# Shaping a minibinder against a YCII-related protein

The target is a YCII-related domain-containing protein from Halothiobacillus.

Target sequence: MHFVIHAIDHPDSLTGRLAHRADHRKRIEVLLNEGRLVTAGPLPNKVEADPNISGFSGSLIIADFPDEASARAWADTDPYVLNGIYAQIRVYPYLQTFSASPSNSAEAIN

Starting minibinder: SAAEEAAMERQARRLLREVRRLRREARRQGADPKIQALLALIERKLQRVQREQARGRFDHEIRMELHDIEFQLDVLDRILKAAQ

In silico complex, binder last:
Amino acid sequence: MHFVIHAIDHPDSLTGRLAHRADHRKRIEVLLNEGRLVTAGPLPNKVEADPNISGFSGSLIIADFPDEASARAWADTDPYVLNGIYAQIRVYPYLQTFSASPSNSAEAIN
Amino acid sequence: SAAEEAAMERQARRLLREVRRLRREARRQGADPKIQALLALIERKLQRVQREQARGRFDHEIRMELHDIEFQLDVLDRILKAAQ
């Protein structure tokens, strides 16, 4: 089953995200390599600014988990939770009814 | 290969020069203490990487660490320039 993990940052999270990026990305790469990842990315504060300067308000991760409790447990152990970057995590079930081809964007802080 | 290893050594030396430059700039402009601490940490990581390379280590973990550091320094450079 797919679940949305919607994480909401504490204010001024940019340096913390940058500092813990490698460990956070490792956990996402595990999902990707297991074929469980639908999508993942940070949520920019501003539409038309460099998000690596203007910062982020949160993250969106959509991936496959056995149940909601598993998705929450996985999310709650993220380096961004453990290091005070994520203030809140919301978990929802998700049904993918539309999907576009994968695209590559400029690399950003996750 | 020897060519790939030489390229990784050049990358580590270049990044070490860059982080030292960024630390001087951060001190000069009185940048956020968290930014200054992160730059200091990156410098220590690069010194460790250079010691590992001197011991002949050029594995996937070293390569990925250098790529992450390069990304971190590029972002930190842009942050410091925007704050001038």

All structures and outcomes here come from computation, and none has been measured at the bench.

## Along the binder's third helix

The first step puts glutamine in place of Phe71, and is predicted to be worse than the starting design. The phenyl ring lies against the target's Leu18 and Arg21, whereas glutamine offers only a hydrogen bond to Arg21. Binder Lys34 picks up target Thr15, but binder Asp68 loses its salt bridge to Arg21, and binder Ile79 leaves target Leu14. A polar link seems poor compensation for the ring's broad surface, and Phe71 stays.

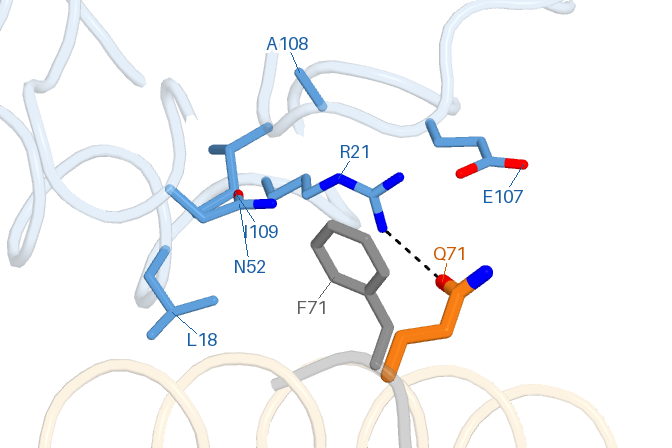
Glutamine (orange) in place of Phe71 (gray), with target residues in blue, including Leu18 and Arg21. Each close-up shows one of several predicted models, with close polar atoms joined by dashes; the text counts only contacts that most of the models share.

The variant with valine in place of Ile79 shows a predicted gain in affinity. Isoleucine rests on the target's Leu14 and Ile53; valine, one carbon smaller, only grazes these and Asn52. Meanwhile binder Lys34 and Leu38 settle against target Thr15, and binder Arg78 against target Asp50. Trimming this side chain may let the surrounding surface seat better. This becomes the current lead.

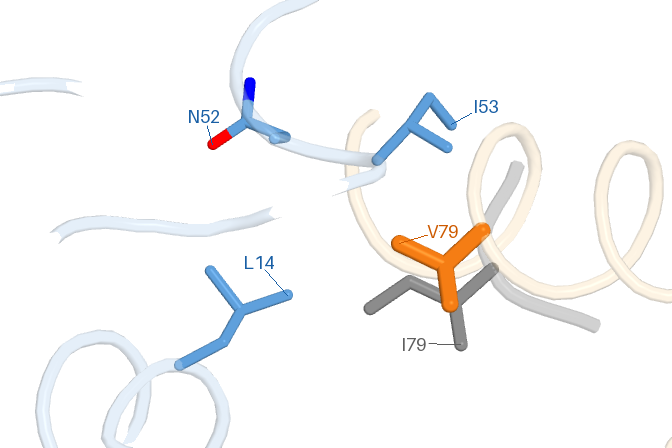
Valine in place of Ile79, beside target Leu14, Asn52 and Ile53.

Modeled next are glutamine in place of Ile35, tryptophan in place of Asp68 and tyrosine in place of Phe71, which together appear to impair binding severely. In the lead, Ile35 skims target Thr15, Asp68 pairs with target Arg21, and Phe71 covers target Leu18 and Arg21. The variant cannot be placed reliably, so its contacts are unknown. Tryptophan cannot supply the salt bridge, but no single replacement can be blamed, and none is kept.

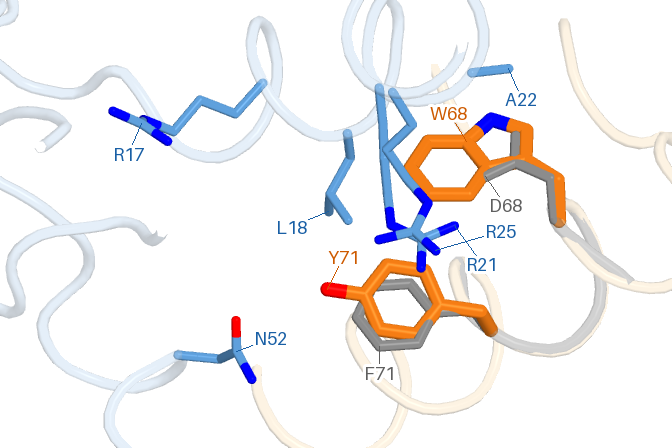
Tyrosine in place of Phe71 and tryptophan in place of Asp68, overlaid on the earlier pose near target Leu18, Arg21 and Ala22.

Glutamate in place of Met64 is a predicted improvement on the current lead. Methionine has no consistent partner, while glutamate just reaches the target's Lys26. Attraction between opposite charges could help, although the contact is too faint to call a salt bridge. Glu64 joins Val79 in the lead.

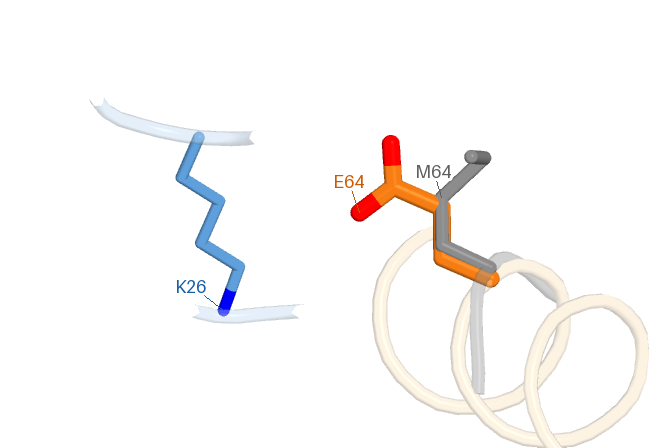
Glutamate in place of Met64, with target Lys26.

Against that lead, isoleucine in place of Glu64, glutamate in place of Asp68 and phenylalanine in place of Leu76 are together computed to be far worse. The original residues respectively approach the target's Lys26, pair with its Arg21 and lean on its Leu18. No dependable arrangement emerges for the variant. A lost charge, a longer acid and a bulkier hydrophobe are all possible causes, and the lead is unchanged.

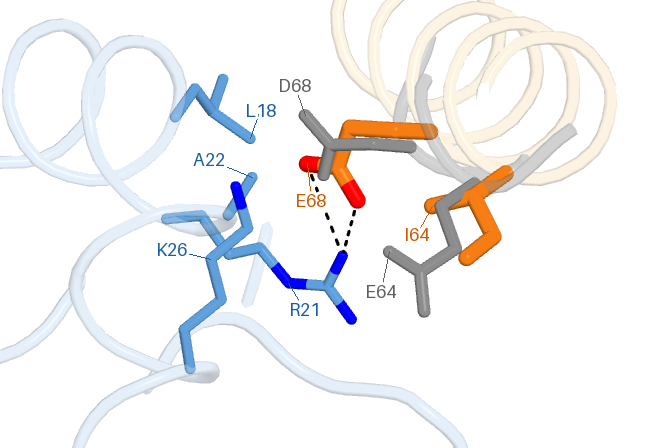
Glutamate in place of Asp68 and isoleucine in place of Glu64, with target Leu18, Arg21, Ala22 and Lys26.

## Around the target's Leu18 and Asp50

With glutamate in place of Gln72, the prediction is a loss in affinity. Glutamine lies against target Leu18 and hydrogen-bonds to its backbone; glutamate hardly reaches it. Binder Phe71 also comes off Leu18, although binder Val79 gains contact with target Ile53. Glutamate has nearly the same shape but cannot donate a hydrogen bond when charged, and that charge may be unwelcome beside a leucine. The lead keeps Gln72.

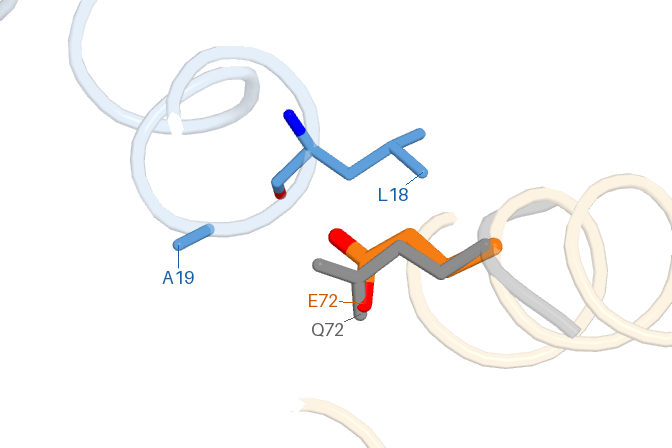
Glutamate in place of Gln72, near target Leu18 and Ala19.

Phenylalanine in place of Gln72, as modeled, appears to weaken binding greatly. The ring cannot reproduce the hydrogen bond to target Leu18 and may be too large for the site. With no trustworthy placement of the variant, crowding remains a guess. The replacement is dropped.

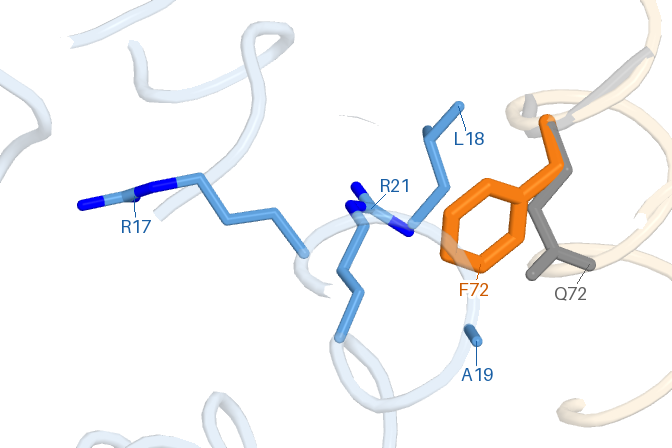
Phenylalanine in place of Gln72, superimposed on the earlier pose beside target Arg17, Leu18, Ala19 and Arg21.

The step with phenylalanine in place of Leu38, glutamate in place of Leu76 and methionine in place of Arg78 is a large predicted regression from the current lead. Leu38 ordinarily spans the target's Thr15, Leu18 and Ala19, Leu76 also meets Leu18, and Arg78 forms a salt bridge with target Asp50. The new contacts are uncertain. Added bulk, an acid on a hydrophobic patch and a missing ion pair could each contribute, and all three replacements are discarded.

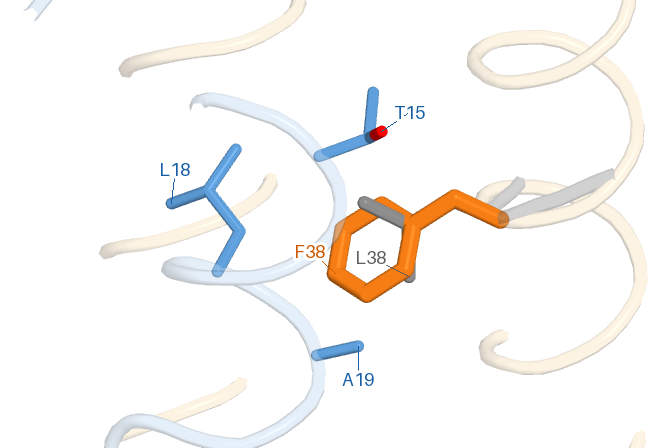
Phenylalanine in place of Leu38, laid onto the earlier pose with target Thr15, Leu18 and Ala19.

Compared with the lead, asparagine in place of Arg78 is predicted to be much worse. Arginine both lies against target Asp50 and pairs with its charge. The short, neutral asparagine does neither and merely brushes target Ile53, while binder Phe71 loses target Leu18. This single replacement suggests that arginine's reach and charge matter, and Arg78 stays.

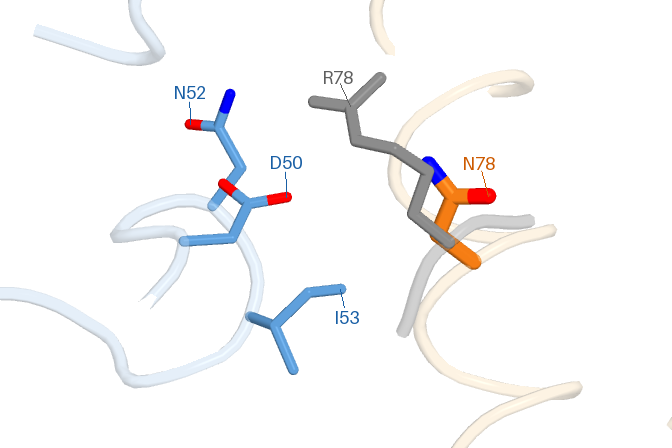
Asparagine in place of Arg78, with target Asp50, Asn52 and Ile53.

## The target helix from Thr15 to Arg21

The variant carrying arginine in place of Lys34 shows a computed loss in affinity. Both side chains are positive and both rest on target Thr15. The visible difference is elsewhere, where binder Gln72 no longer nestles against target Leu18. The local contacts do not explain the result, and lysine is retained.

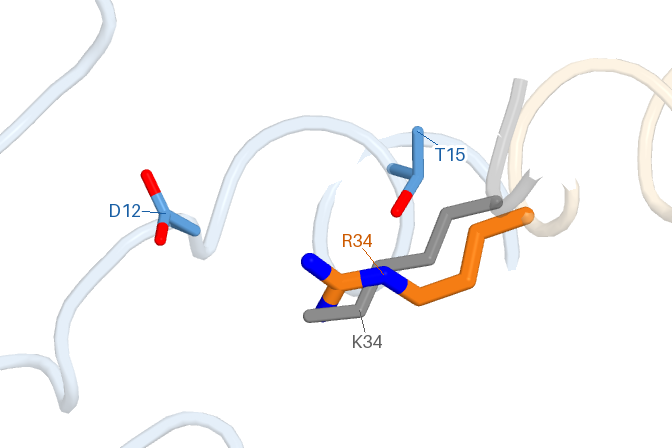
Arginine in place of Lys34, beside target Asp12 and Thr15.

Here the model has tryptophan in place of Phe71, and binding appears badly impaired. In the current lead, phenylalanine contacts the target's Leu18 and Arg21, plus Ala108 and Ile109 near its C terminus. Tryptophan keeps only Leu18 and Arg21. Taken with the glutamine result, this suggests a site that wants a hydrophobic ring of a particular size. Phe71 remains.

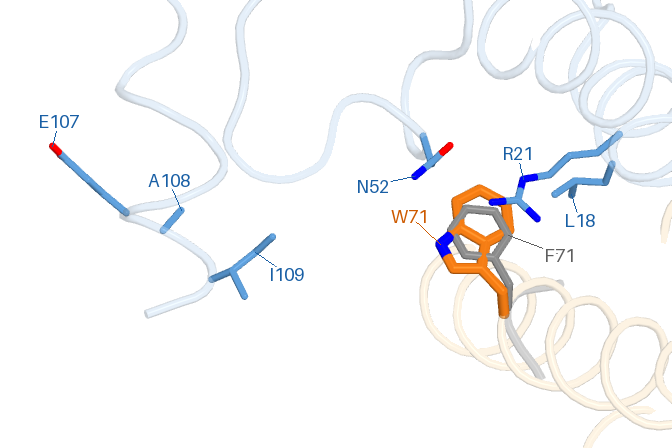
Tryptophan in place of Phe71, among target residues including Leu18, Arg21, Ala108 and Ile109.

## Beside the target's Asn52 and Ile53

Alanine in place of Gln72, arginine in place of Val79 and lysine in place of Ala82 give a steep predicted decline from the current lead. Ala72 still meets target Leu18, without the backbone hydrogen bond. Arg79 trades valine's light contacts for a salt bridge to target Asp12, and Lys82 only skims target Ile53, where alanine sits snugly. Binder Arg78 also loses its close packing with target Asp50. A new salt bridge is evidently no guarantee of improvement; the long, charged side chains may disturb this end of the helix, but neither is tested alone. The lead stands.

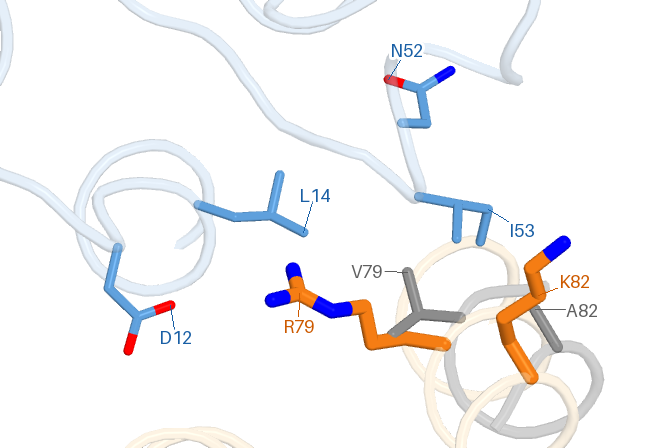
Arginine in place of Val79 and lysine in place of Ala82, with target Asp12, Leu14, Asn52 and Ile53.

Relative to the lead, leucine in place of Val75 comes out far worse in the prediction. Valine fits against the target's Leu18 and Asn52, while the leucine variant finds no convincing position. Both are hydrophobic, so the extra carbon and different branching are the likely difficulty. Val75 is kept.

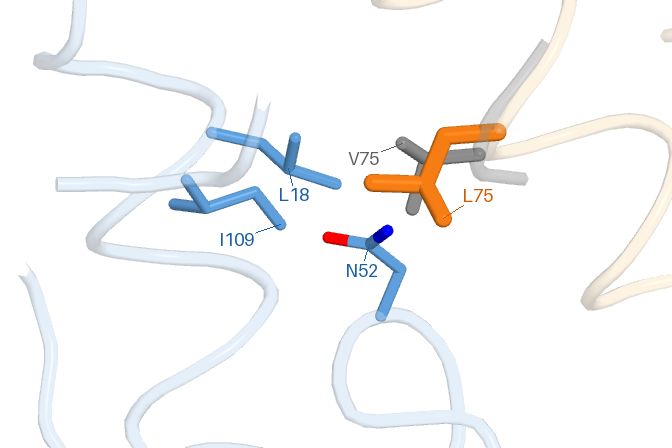
Leucine in place of Val75, near target Leu18, Asn52 and Ile109.

For phenylalanine in place of Ala82, a large loss in affinity is predicted. Alanine's methyl group sits directly on target Ile53, perhaps leaving no room for a ring, though the variant's complex is too uncertain to show this. The lead retains alanine.

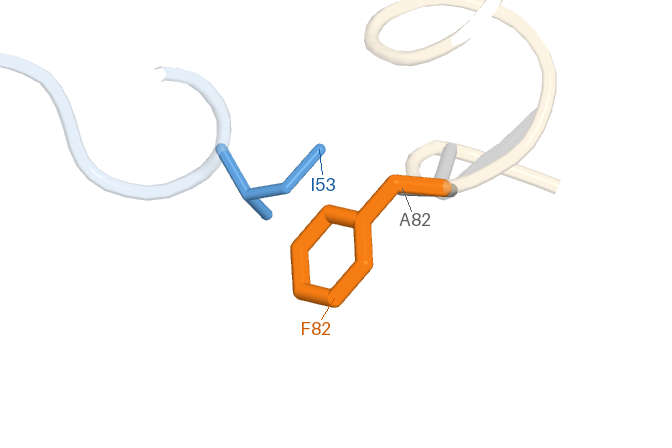
Phenylalanine in place of Ala82, overlaid on the earlier pose beside target Ile53.

## Across the binder's second and third helices

This step models methionine in place of Lys34, alanine in place of Leu38 and phenylalanine in place of Glu64, and it appears to harm binding greatly. In the lead, Lys34 meets target Thr15, Leu38 covers target Thr15, Leu18 and Ala19, and Glu64 lies near target Lys26. The variant has no reliable binding geometry. Shrinking Leu38 plausibly removes useful hydrophobic surface, but that cannot be separated from the two lost charges. None is carried forward.

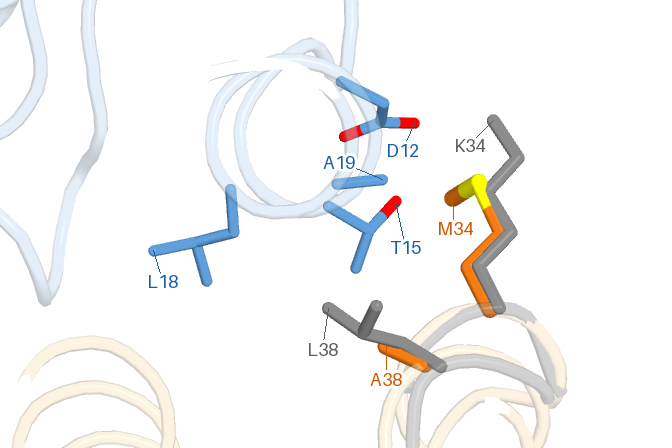
Methionine in place of Lys34 and alanine in place of Leu38, superimposed on the earlier pose with target Asp12, Thr15, Leu18 and Ala19.

Arginine in place of Lys45, aspartate in place of His67 and alanine in place of Gln72 make a predicted improvement on the current lead. Lys45 grazes target Ala19, whereas Arg45 has no steady partner, and position 67 has none before or after. Ala72 gives up the backbone hydrogen bond and now only brushes target Leu18, while binder Asp68 gains contact with target Ala22. The smaller side chain might let the helix settle differently, but the contacts explain little and no replacement can take individual credit. All three are kept.

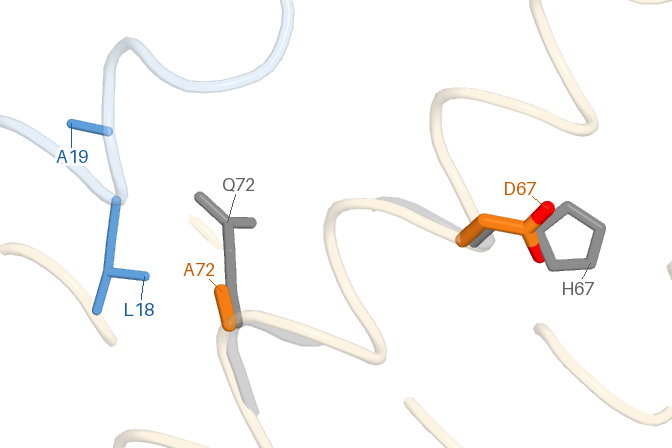
Alanine in place of Gln72 and aspartate in place of His67, with target Leu18 and Ala19.

## The whole interface

That lead is the best design overall, and is predicted to bind far better than the start. Its replacements are Arg45, Glu64, Asp67, Ala72 and Val79.

Final sequence: SAAEEAAMERQARRLLREVRRLRREARRQGADPKIQALLALIERRLQRVQREQARGRFDHEIREELDDIEFALDVLDRVLKAAQ

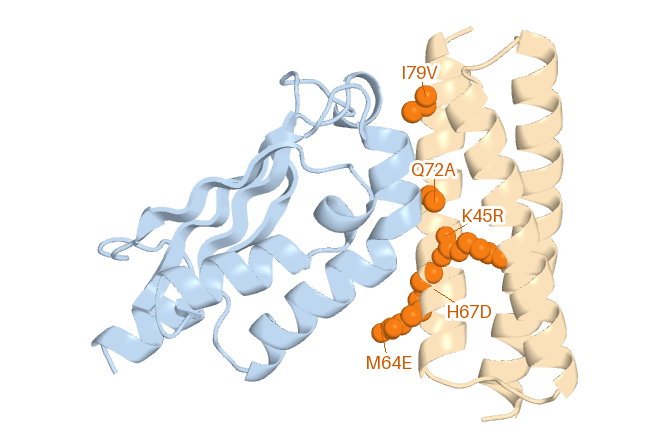
The final complex, with the target pale blue, the binder pale orange and side chains that differ from the start as orange spheres.

The predictions favor a close hydrophobic fit around the target's Leu18, supplied in the confidently modeled final complex by binder Leu38, Phe71, Val75 and Leu76. Size seems to matter as much as chemistry: phenylalanine is preferred to glutamine or tryptophan at 71, and valine to leucine at 75, where it also meets target Leu14 and Asn52.

They also favor keeping the flanking salt bridges, binder Asp68 to target Arg21 and binder Arg78 to target Asp50, although only Arg78 is tested alone. Lysine is preferred to arginine at binder position 34, against target Thr15. Glutamate is preferred to methionine at 64, though it ends up near the like charge of target Glu29, so simple attraction may not be the explanation.

Elsewhere the predictions lean toward small binder side chains: valine at 79, alanine at 82 against target Ile53, and room for alanine at 72, whose hydrogen bond is dispensable in at least one combination. They argue against an acid or a ring at 72, a short neutral residue at 78, and added bulk at 71, 75 or 82.